# Side-chain replacements in a nanobody against a DUF768 protein

The target is a DUF768 domain-containing protein from the Rhizobium/Agrobacterium group.

Target sequence: MSTDLTRIRNAGWTLWDPIGLKDGAQPPEEAVDEYDSYLLQVIDMLRHGEPVEMAIDFLMEIESEHMALGPQPDARDRATETVEALQELA

Starting nanobody sequence: EVQLVESGGGLVQPGRSLTLSCAASGFTISDYIMGWYRQAPGKQRELVAAIAYGGTKYADSVKGRFTISRDNAKNSIYLQMNSLRPEDTALYYCAAGHLRIGDGGAYWGQGTQVTVSS

Backbone model:
Amino acid sequence: MSTDLTRIRNAGWTLWDPIGLKDGAQPPEEAVDEYDSYLLQVIDMLRHGEPVEMAIDFLMEIESEHMALGPQPDARDRATETVEALQELA
Amino acid sequence: EVQLVESGGGLVQPGRSLTLSCAASGFTISDYIMGWYRQAPGKQRELVAAIAYGGTKYADSVKGRFTISRDNAKNSIYLQMNSLRPEDTALYYCAAGHLRIGDGGAYWGQGTQVTVSS
């Protein structure tokens, strides 16, 4: 696993963390890659010059609608912090 | 055909317990974020509890009183509701959210009514 993939994965678990697993447990071994596809899509959006706000909105939509978690009070803050971390890798 | 069927709702007195069940068909629940939601009259639907990967998430208003669990062999999730309060009165929905990139939106059940009243 590349150093960039490790950093992407850590952003997902420590910054985005839509299910809140870090608060109750360490990430399970079988789940460490579960967010990879979403985070790699954010990287791809940023590399193709999409506005940062669209990447933030993408993570919020995934969390709220696709994952069926609904609106969360801190969702935009978490998504913003995640996208900012991923910009360093784009 | 995807279906989520809730059961176990009813009328109970404050301080009592109920267990809700949600049986899923047409998909394997271990591939999804499974959750319980509730909607009281005149209010927005809110997340009550969710489960994935052995991790759980709870609304602050139910922490310590409600427990979500999953039985993959029965393709079902449960919500154990203890120390029920009148403000827990709502229509409770089961939902399956996508964990990985997949087709379409989330799946929703029809709901089961929980009424907490003396």
């Amino acid at each position: 696993m590349s150093t960039d993939l490790t950093r992407i994965r850590n952003a997902g678990w420590t910054l985005w963390d839509p299910i809140g697993l870090k608060d109750g447990a360490q990430p399970p071994e079988e789940a460490v890659d579960e967010y990879d596809s979403y985070l790699l899509q954010v990287i791809d959006m940023l590399r193709h010059g999409e506005p940062v706000e669209m990447a933030i909105d993408f993570l919020m939509e995934i969390e709220s609608e696709h994952m069926a978690l609904g609106p969360q009070p801190d969702a935009r803050d978490r998504a913003t912090e995640t996208v900012e971390a991923l910009q360093e890798l784009a | 055909e995807v279906q989520l069927v809730e059961s176990g709702g009813g009328l109970v007195q404050p301080g009592r317990s109920l267990t809700l069940s949600c049986a899923a068909s047409g998909f394997t629940i271990s591939d999804y974020i499974m959750g319980w939601y509730r909607q009281a009259p005149g209010k927005q639907r809110e997340l009550v509890a969710a489960i994935a990967y052995g991790g759980t998430k709870y609304a602050d208003s139910v922490k310590g009183r409600f427990t979500i669990s999953r039985d993959n062999a029965k393709n079902s999730i449960y919500l154990q509701m203890n120390s029920l309060r009148p403000e827990d009165t709502a229509l409770y929905y089961c939902a399956a959210g996508h964990l990985r990139i997949g087709d379409g939106g989330a799946y929703w059940g029809q709901g089961t009514q929980v009424t907490v009243s003396s």

All structures and outcomes here are computed rather than measured, with effects on binding inferred by scoring modelled interfaces.

## 1. A52->V and T56->S

With A52->V and T56->S in the binder's CDR2, predicted affinity stays about level. Valine reaches target I19, which alanine does not steadily contact, while serine gives up threonine's faint contact with target I19 and L21. These small changes may offset each other, and the starting design is kept.

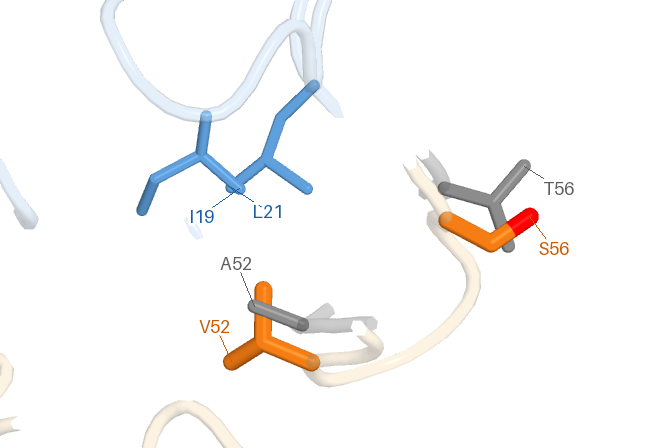
A52->V and T56->S beside target I19 and L21, with old side chains gray, new ones orange and target residues blue. The close-ups each come from a single predicted structure, whose polar contacts are dashed; only those that persist from model to model count as bonds in the text.

## 2. Y53->L and G97->Y

The variant carrying Y53->L and G97->Y ranks lower than the start. Binder Y53 lies against target P28, A31 and E34 and hydrogen-bonds to E34, which a leucine side chain cannot do. Binder G97 skirts target H66, M67 and A68, where a ring may not fit. The variant cannot be placed reliably, so both explanations are tentative.

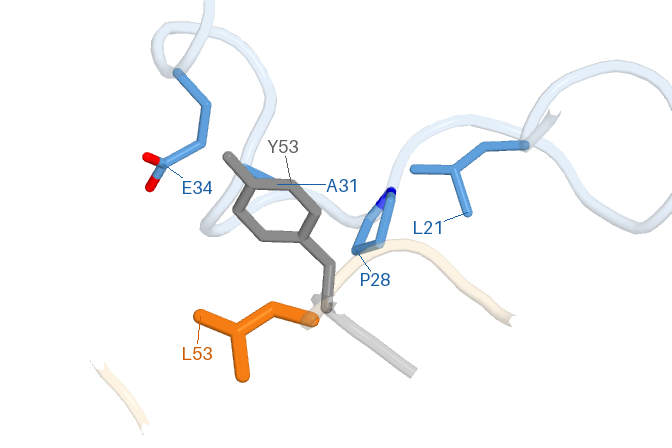
Y53->L laid onto the earlier design's pose, with target L21, P28, A31 and E34.

## 3. L99->Y and A106->V

Making L99->Y and A106->V in CDR3 leaves the ranking essentially unchanged. Tyrosine keeps leucine's contact with target E34 and its backbone hydrogen bond to target Y38, and valine meets target A68 as alanine does. The extra bulk finds no new partners, and binder Y53 loses its packing against E34. Neither replacement is kept.

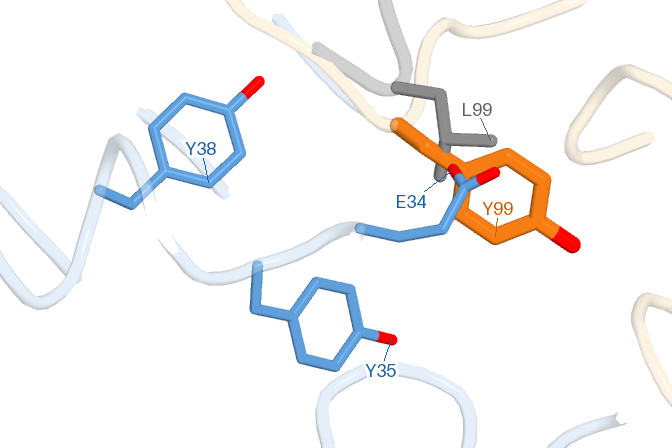
L99->Y with target E34, Y35 and Y38.

## 4. Y53->M and A96->V

Together, Y53->M and A96->V score on a par with the start and are not adopted. Methionine retains target P28 and A31 and adds E30, but loses E34 and its hydrogen bond. Binder V96 finds no lasting partner, and A106 slips off target A68. New packing may compensate for the lost bond.

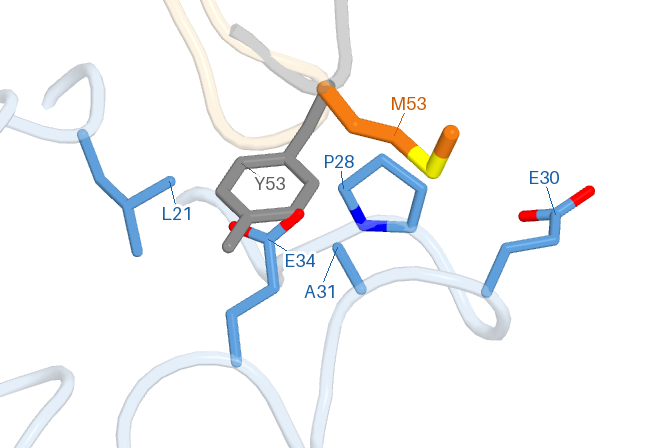
Y53->M among target L21, P28, E30, A31 and E34.

## 5. Y53->W and G102->S

Predicted affinity hardly moves with Y53->W and G102->S. Tryptophan covers target P28 and A31 without engaging E34, serine only grazes target H66 as glycine does, and binder A106 loses target A68. The bond from position 53 to E34 seems dispensable in this setting. The start remains the best design so far.

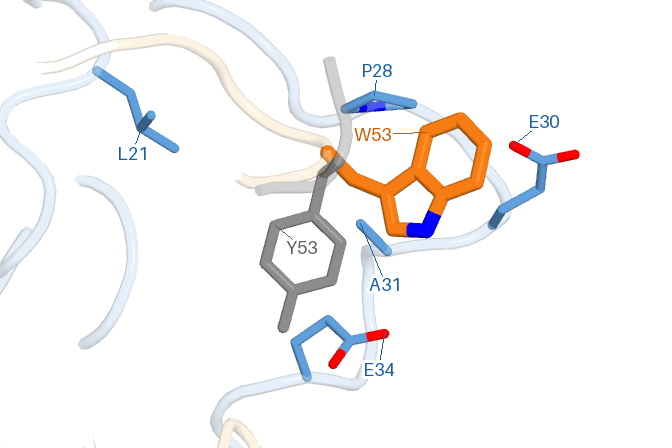
Y53->W among target L21, P28, E30, A31 and E34.

## 6. I33->M and G55->Y

The pair I33->M and G55->Y is inferior by the score. Binder I33, in CDR1, makes hydrophobic contact with target I19 and M67, while G55 sits at the edge of target L21. Flexible methionine might fit less snugly, or the rigid ring might crowd its neighbors, but there is no dependable model of the complex to decide.

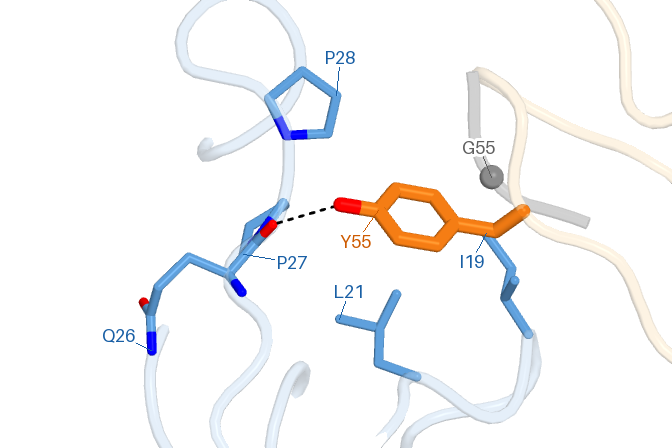
G55->Y near target I19, L21, Q26, P27 and P28.

## 7. H98->S and R100->L

The replacements H98->S and R100->L are predicted to destabilize the complex. In the start, binder H98 rests against target H66, their backbones hydrogen-bonded, and binder R100 forms salt bridges with target D33 and E34. Leucine cannot pair with these acids, and serine offers less surface. Either loss could matter, though the new contacts are too uncertain to read.

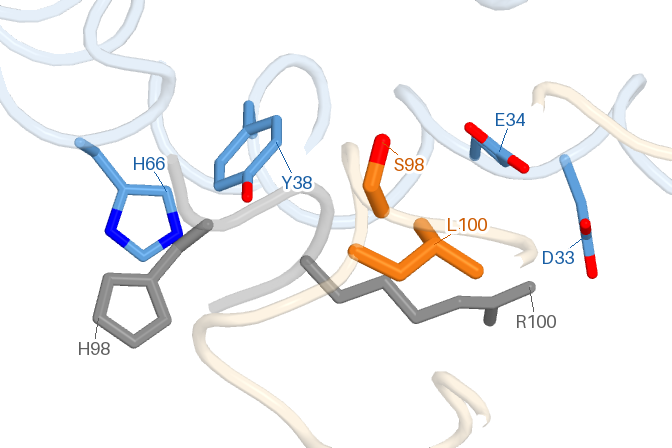
R100->L and H98->S with target D33, E34, Y38 and H66.

## 8. A96->R and H98->Q

With A96->R and H98->Q, predicted affinity rises sharply, and this variant becomes the best design so far. Glutamine preserves the packing and backbone bond with target H66 and adds a hydrogen bond to target Y38, whose hydroxyl suits an amide partner. In the binder's framework, Y37 gains a hydrogen bond to the backbone of target G70 and L47 meets target L69, while in CDR3, A106 loses target A68.

Arginine at 96, like alanine, only brushes target A68, so its direct contacts do not explain the gain. The two replacements arrive together, and neither can take the credit alone.

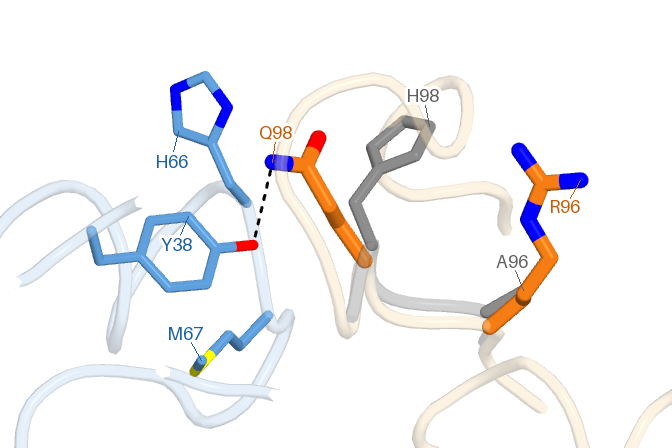
H98->Q and A96->R with target Y38, H66 and M67.

## 9. G97->Q and G105->Y

Adding G97->Q and G105->Y gives a variant that scores far below the best design so far. Both glycines lightly touch target H66, and G97 also borders target M67 and A68. No trustworthy binding arrangement emerges. Glycine permits tight turns and close approach, so larger residues may distort CDR3 or push it away.

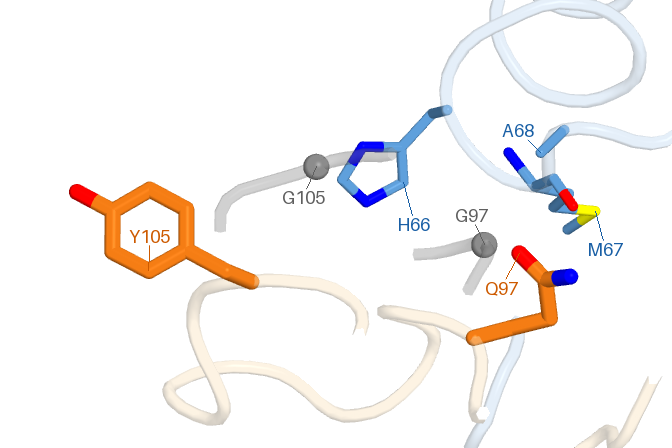
G97->Q and G105->Y beside target H66, M67 and A68.

## 10. G55->M and I101->R

The variant with G55->M and I101->R ranks higher, and both replacements are carried forward. Where glycine only skims target I19 and L21, methionine settles against W13, I19, L21 and P28, a hydrophobic patch suited to a flexible nonpolar chain. Arginine keeps isoleucine's contacts with target S37 and Y38, including the backbone bond to Y38, and extends to Q41.

Elsewhere, binder Y53 and the R100 backbone pick up hydrogen bonds to target E34, and binder L99 meets target Y35. Binder A52 loses contact with target I19, and Q98 loses its bond to target Y38. Broader coverage plausibly explains the gain, though each replacement's share is unknown.

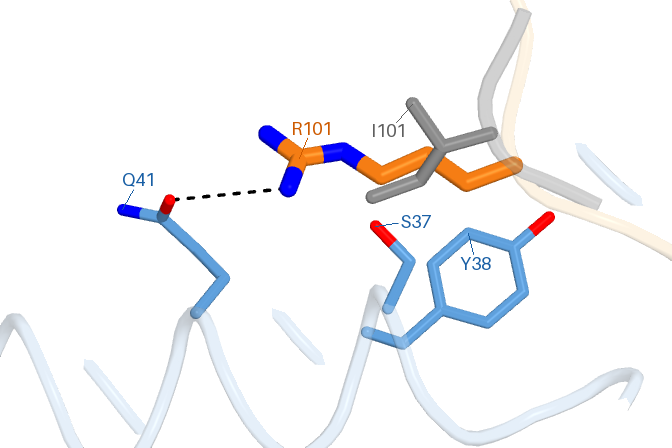
I101->R with target S37, Y38 and Q41.

## 11. Y53->G and Q98->F

Predicted affinity falls steeply with Y53->G and Q98->F. Glycine removes the side chain that spans target P28, E30, A31 and E34, while phenylalanine puts a bulky ring where the binder's backbone pairs with target H66. The lost packing is a plausible cause, but the variant's placement is unresolved.

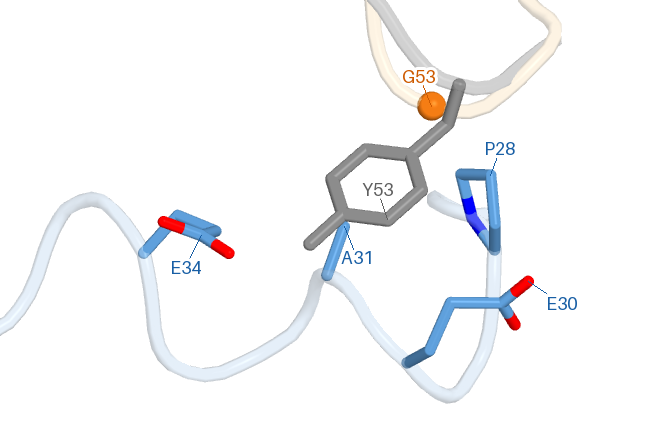
Y53->G laid onto the earlier design's pose, with target P28, E30, A31 and E34.

## 12. Y53->M and R96->A

Combining Y53->M with R96->A is far inferior by the score. Methionine holds target E30 and A31 but loses P28 and E34. Binder L99 also leaves target Y35, and the R100 backbone loses its bond to E34. Position 96 stays marginal to target A68. Since methionine at 53 is tolerated in variant 4, removing R96 may contribute, although the backgrounds differ.

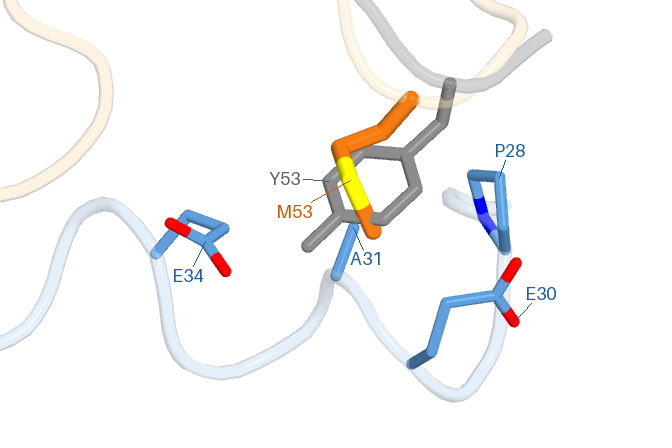
Y53->M with target P28, E30, A31 and E34.

## 13. R100->T and A106->M

With R100->T and A106->M, the design ranks much lower. Threonine hydrogen-bonds to target E34 and lies against E34 and Y38, but the salt bridges to D33 and E34 disappear. Methionine gains firmer contact with target A68, while binder K57 loses target I19, and L99 loses target Y35 and its backbone bond to Y38. Neutral hydrogen bonding appears a poor substitute for charge here.

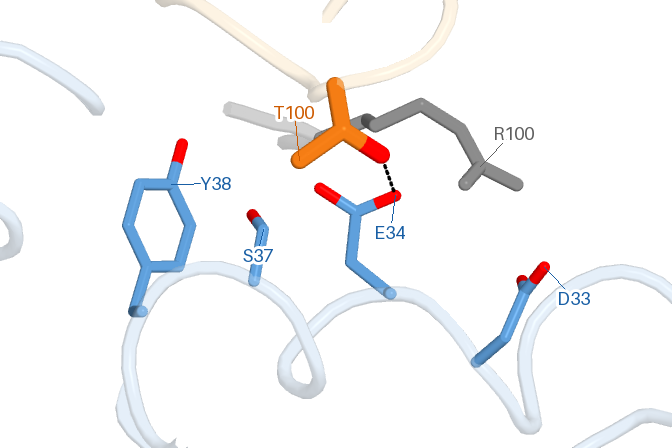
R100->T with target D33, E34, S37 and Y38.

## 14. R96->L and R100->Y

The pair R96->L and R100->Y is predicted to destabilize the complex greatly. Tyrosine makes only glancing contact with target E34 and Y38, forfeiting arginine's salt bridges and backbone bonds. Leucine at 96 remains peripheral to target A68, and binder L47 loses target L69. Leaving the acidic patch unpaired probably accounts for part of the drop.

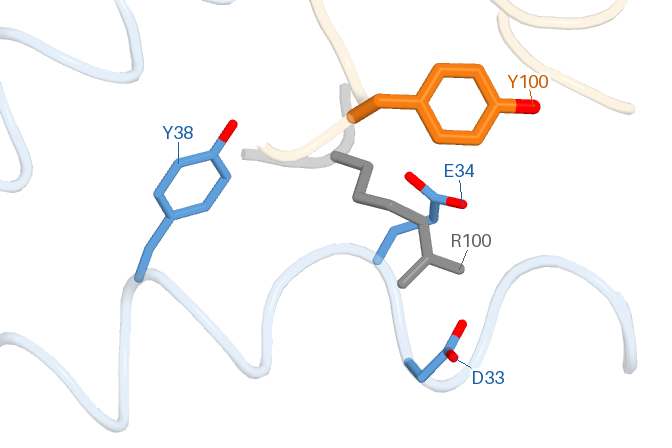
R100->Y with target D33, E34 and Y38.

## 15. R96->A and Q98->F

The variant bearing R96->A and Q98->F scores far below the best design so far. Phenylalanine keeps the backbone bond to target H66 and leans against that residue, while position 96 still just grazes target A68. Binder G102 gains a backbone bond to H66, and R100 loses one to target E34. These modest shifts do not explain so large a fall.

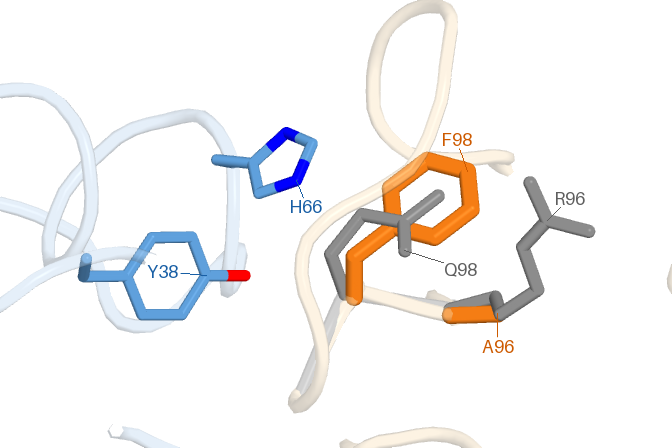
Q98->F and R96->A with target Y38 and H66.

## 16. K57->S and G97->I

After K57->S and G97->I, predicted affinity falls a long way. Serine is probably too short to reproduce lysine's contacts with target I19 and Q72, and branched isoleucine may crowd target H66, M67 and A68. As with the other variants that replace G97, no reliable bound position is found.

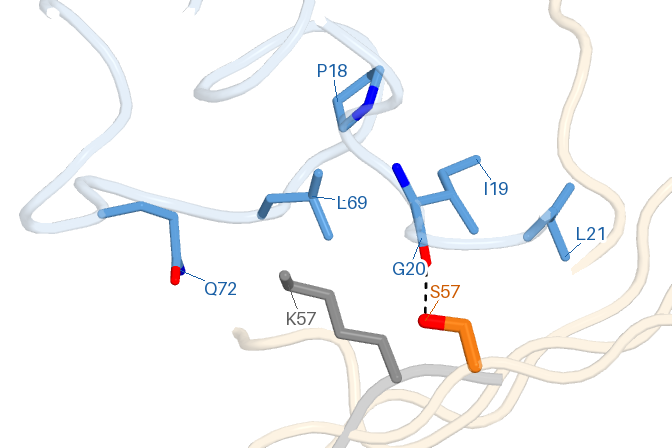
K57->S near target P18, I19, G20, L21, L69 and Q72.

## 17. K57->R and R100->K

The replacements K57->R and R100->K rank lower and are not kept. Arginine at 57 hydrogen-bonds to target Q72 and the P18 backbone, but loses I19 and approaches the positively charged target R78. Lysine at 100 forms a salt bridge with target D33 but no longer with E34. Binder L99 loses target Y35 and its bond to Y38, and R101 leaves target S37. Both repulsion and reduced charge pairing may contribute.

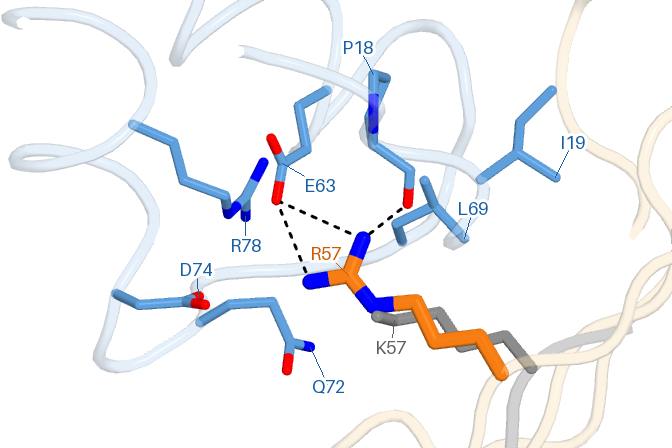
K57->R near target P18, I19, E63, L69, Q72, D74 and R78.

## What the target wants from a binder

The overall best is variant 10, carrying G55->M, A96->R, H98->Q and I101->R. It ranks far higher than the start, and its interface is predicted with confidence.

Final sequence: EVQLVESGGGLVQPGRSLTLSCAASGFTISDYIMGWYRQAPGKQRELVAAIAYGMTKYADSVKGRFTISRDNAKNSIYLQMNSLRPEDTALYYCARGQLRRGDGGAYWGQGTQVTVSS

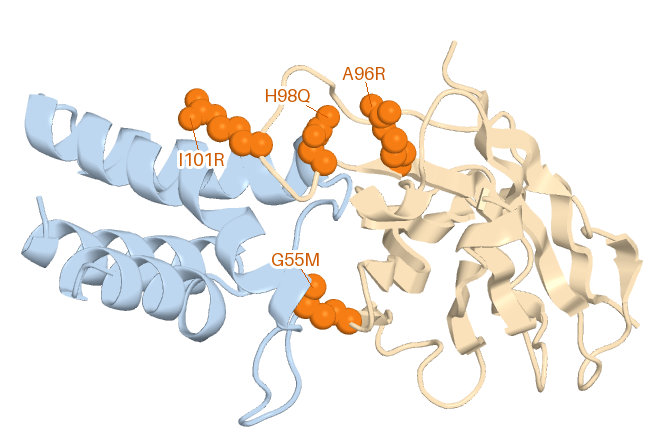
The final complex, with the target pale blue, the binder pale orange and side chains that differ from the start as orange spheres.

In CDR3, the predictions favor arginine at 100, whose broad charged group pairs with both target D33 and E34. The backbone of binder residues 99 to 101 bonds to target Y38, and the long R101 reaches target Q41. They also favor Q98, backbone-bonded to target H66, together with R96. Every variant that removes R96 fares much worse, although it is never changed alone and its direct contacts offer no explanation.

In CDR2, the models favor a flexible nonpolar residue at 55 against target W13, I19, L21 and P28, a large side chain such as tyrosine at 53, and lysine at 57. Binder I33 covers target M67, while framework Y37 and L47, never varied, hold the target loop from A68 to G70.

The predictions argue against replacing R100, even with lysine, adding bulk at G97, putting phenylalanine at 98, stripping the side chain from 53, or bringing positive charge near target R78. Each of these cautions is inferred from paired replacements.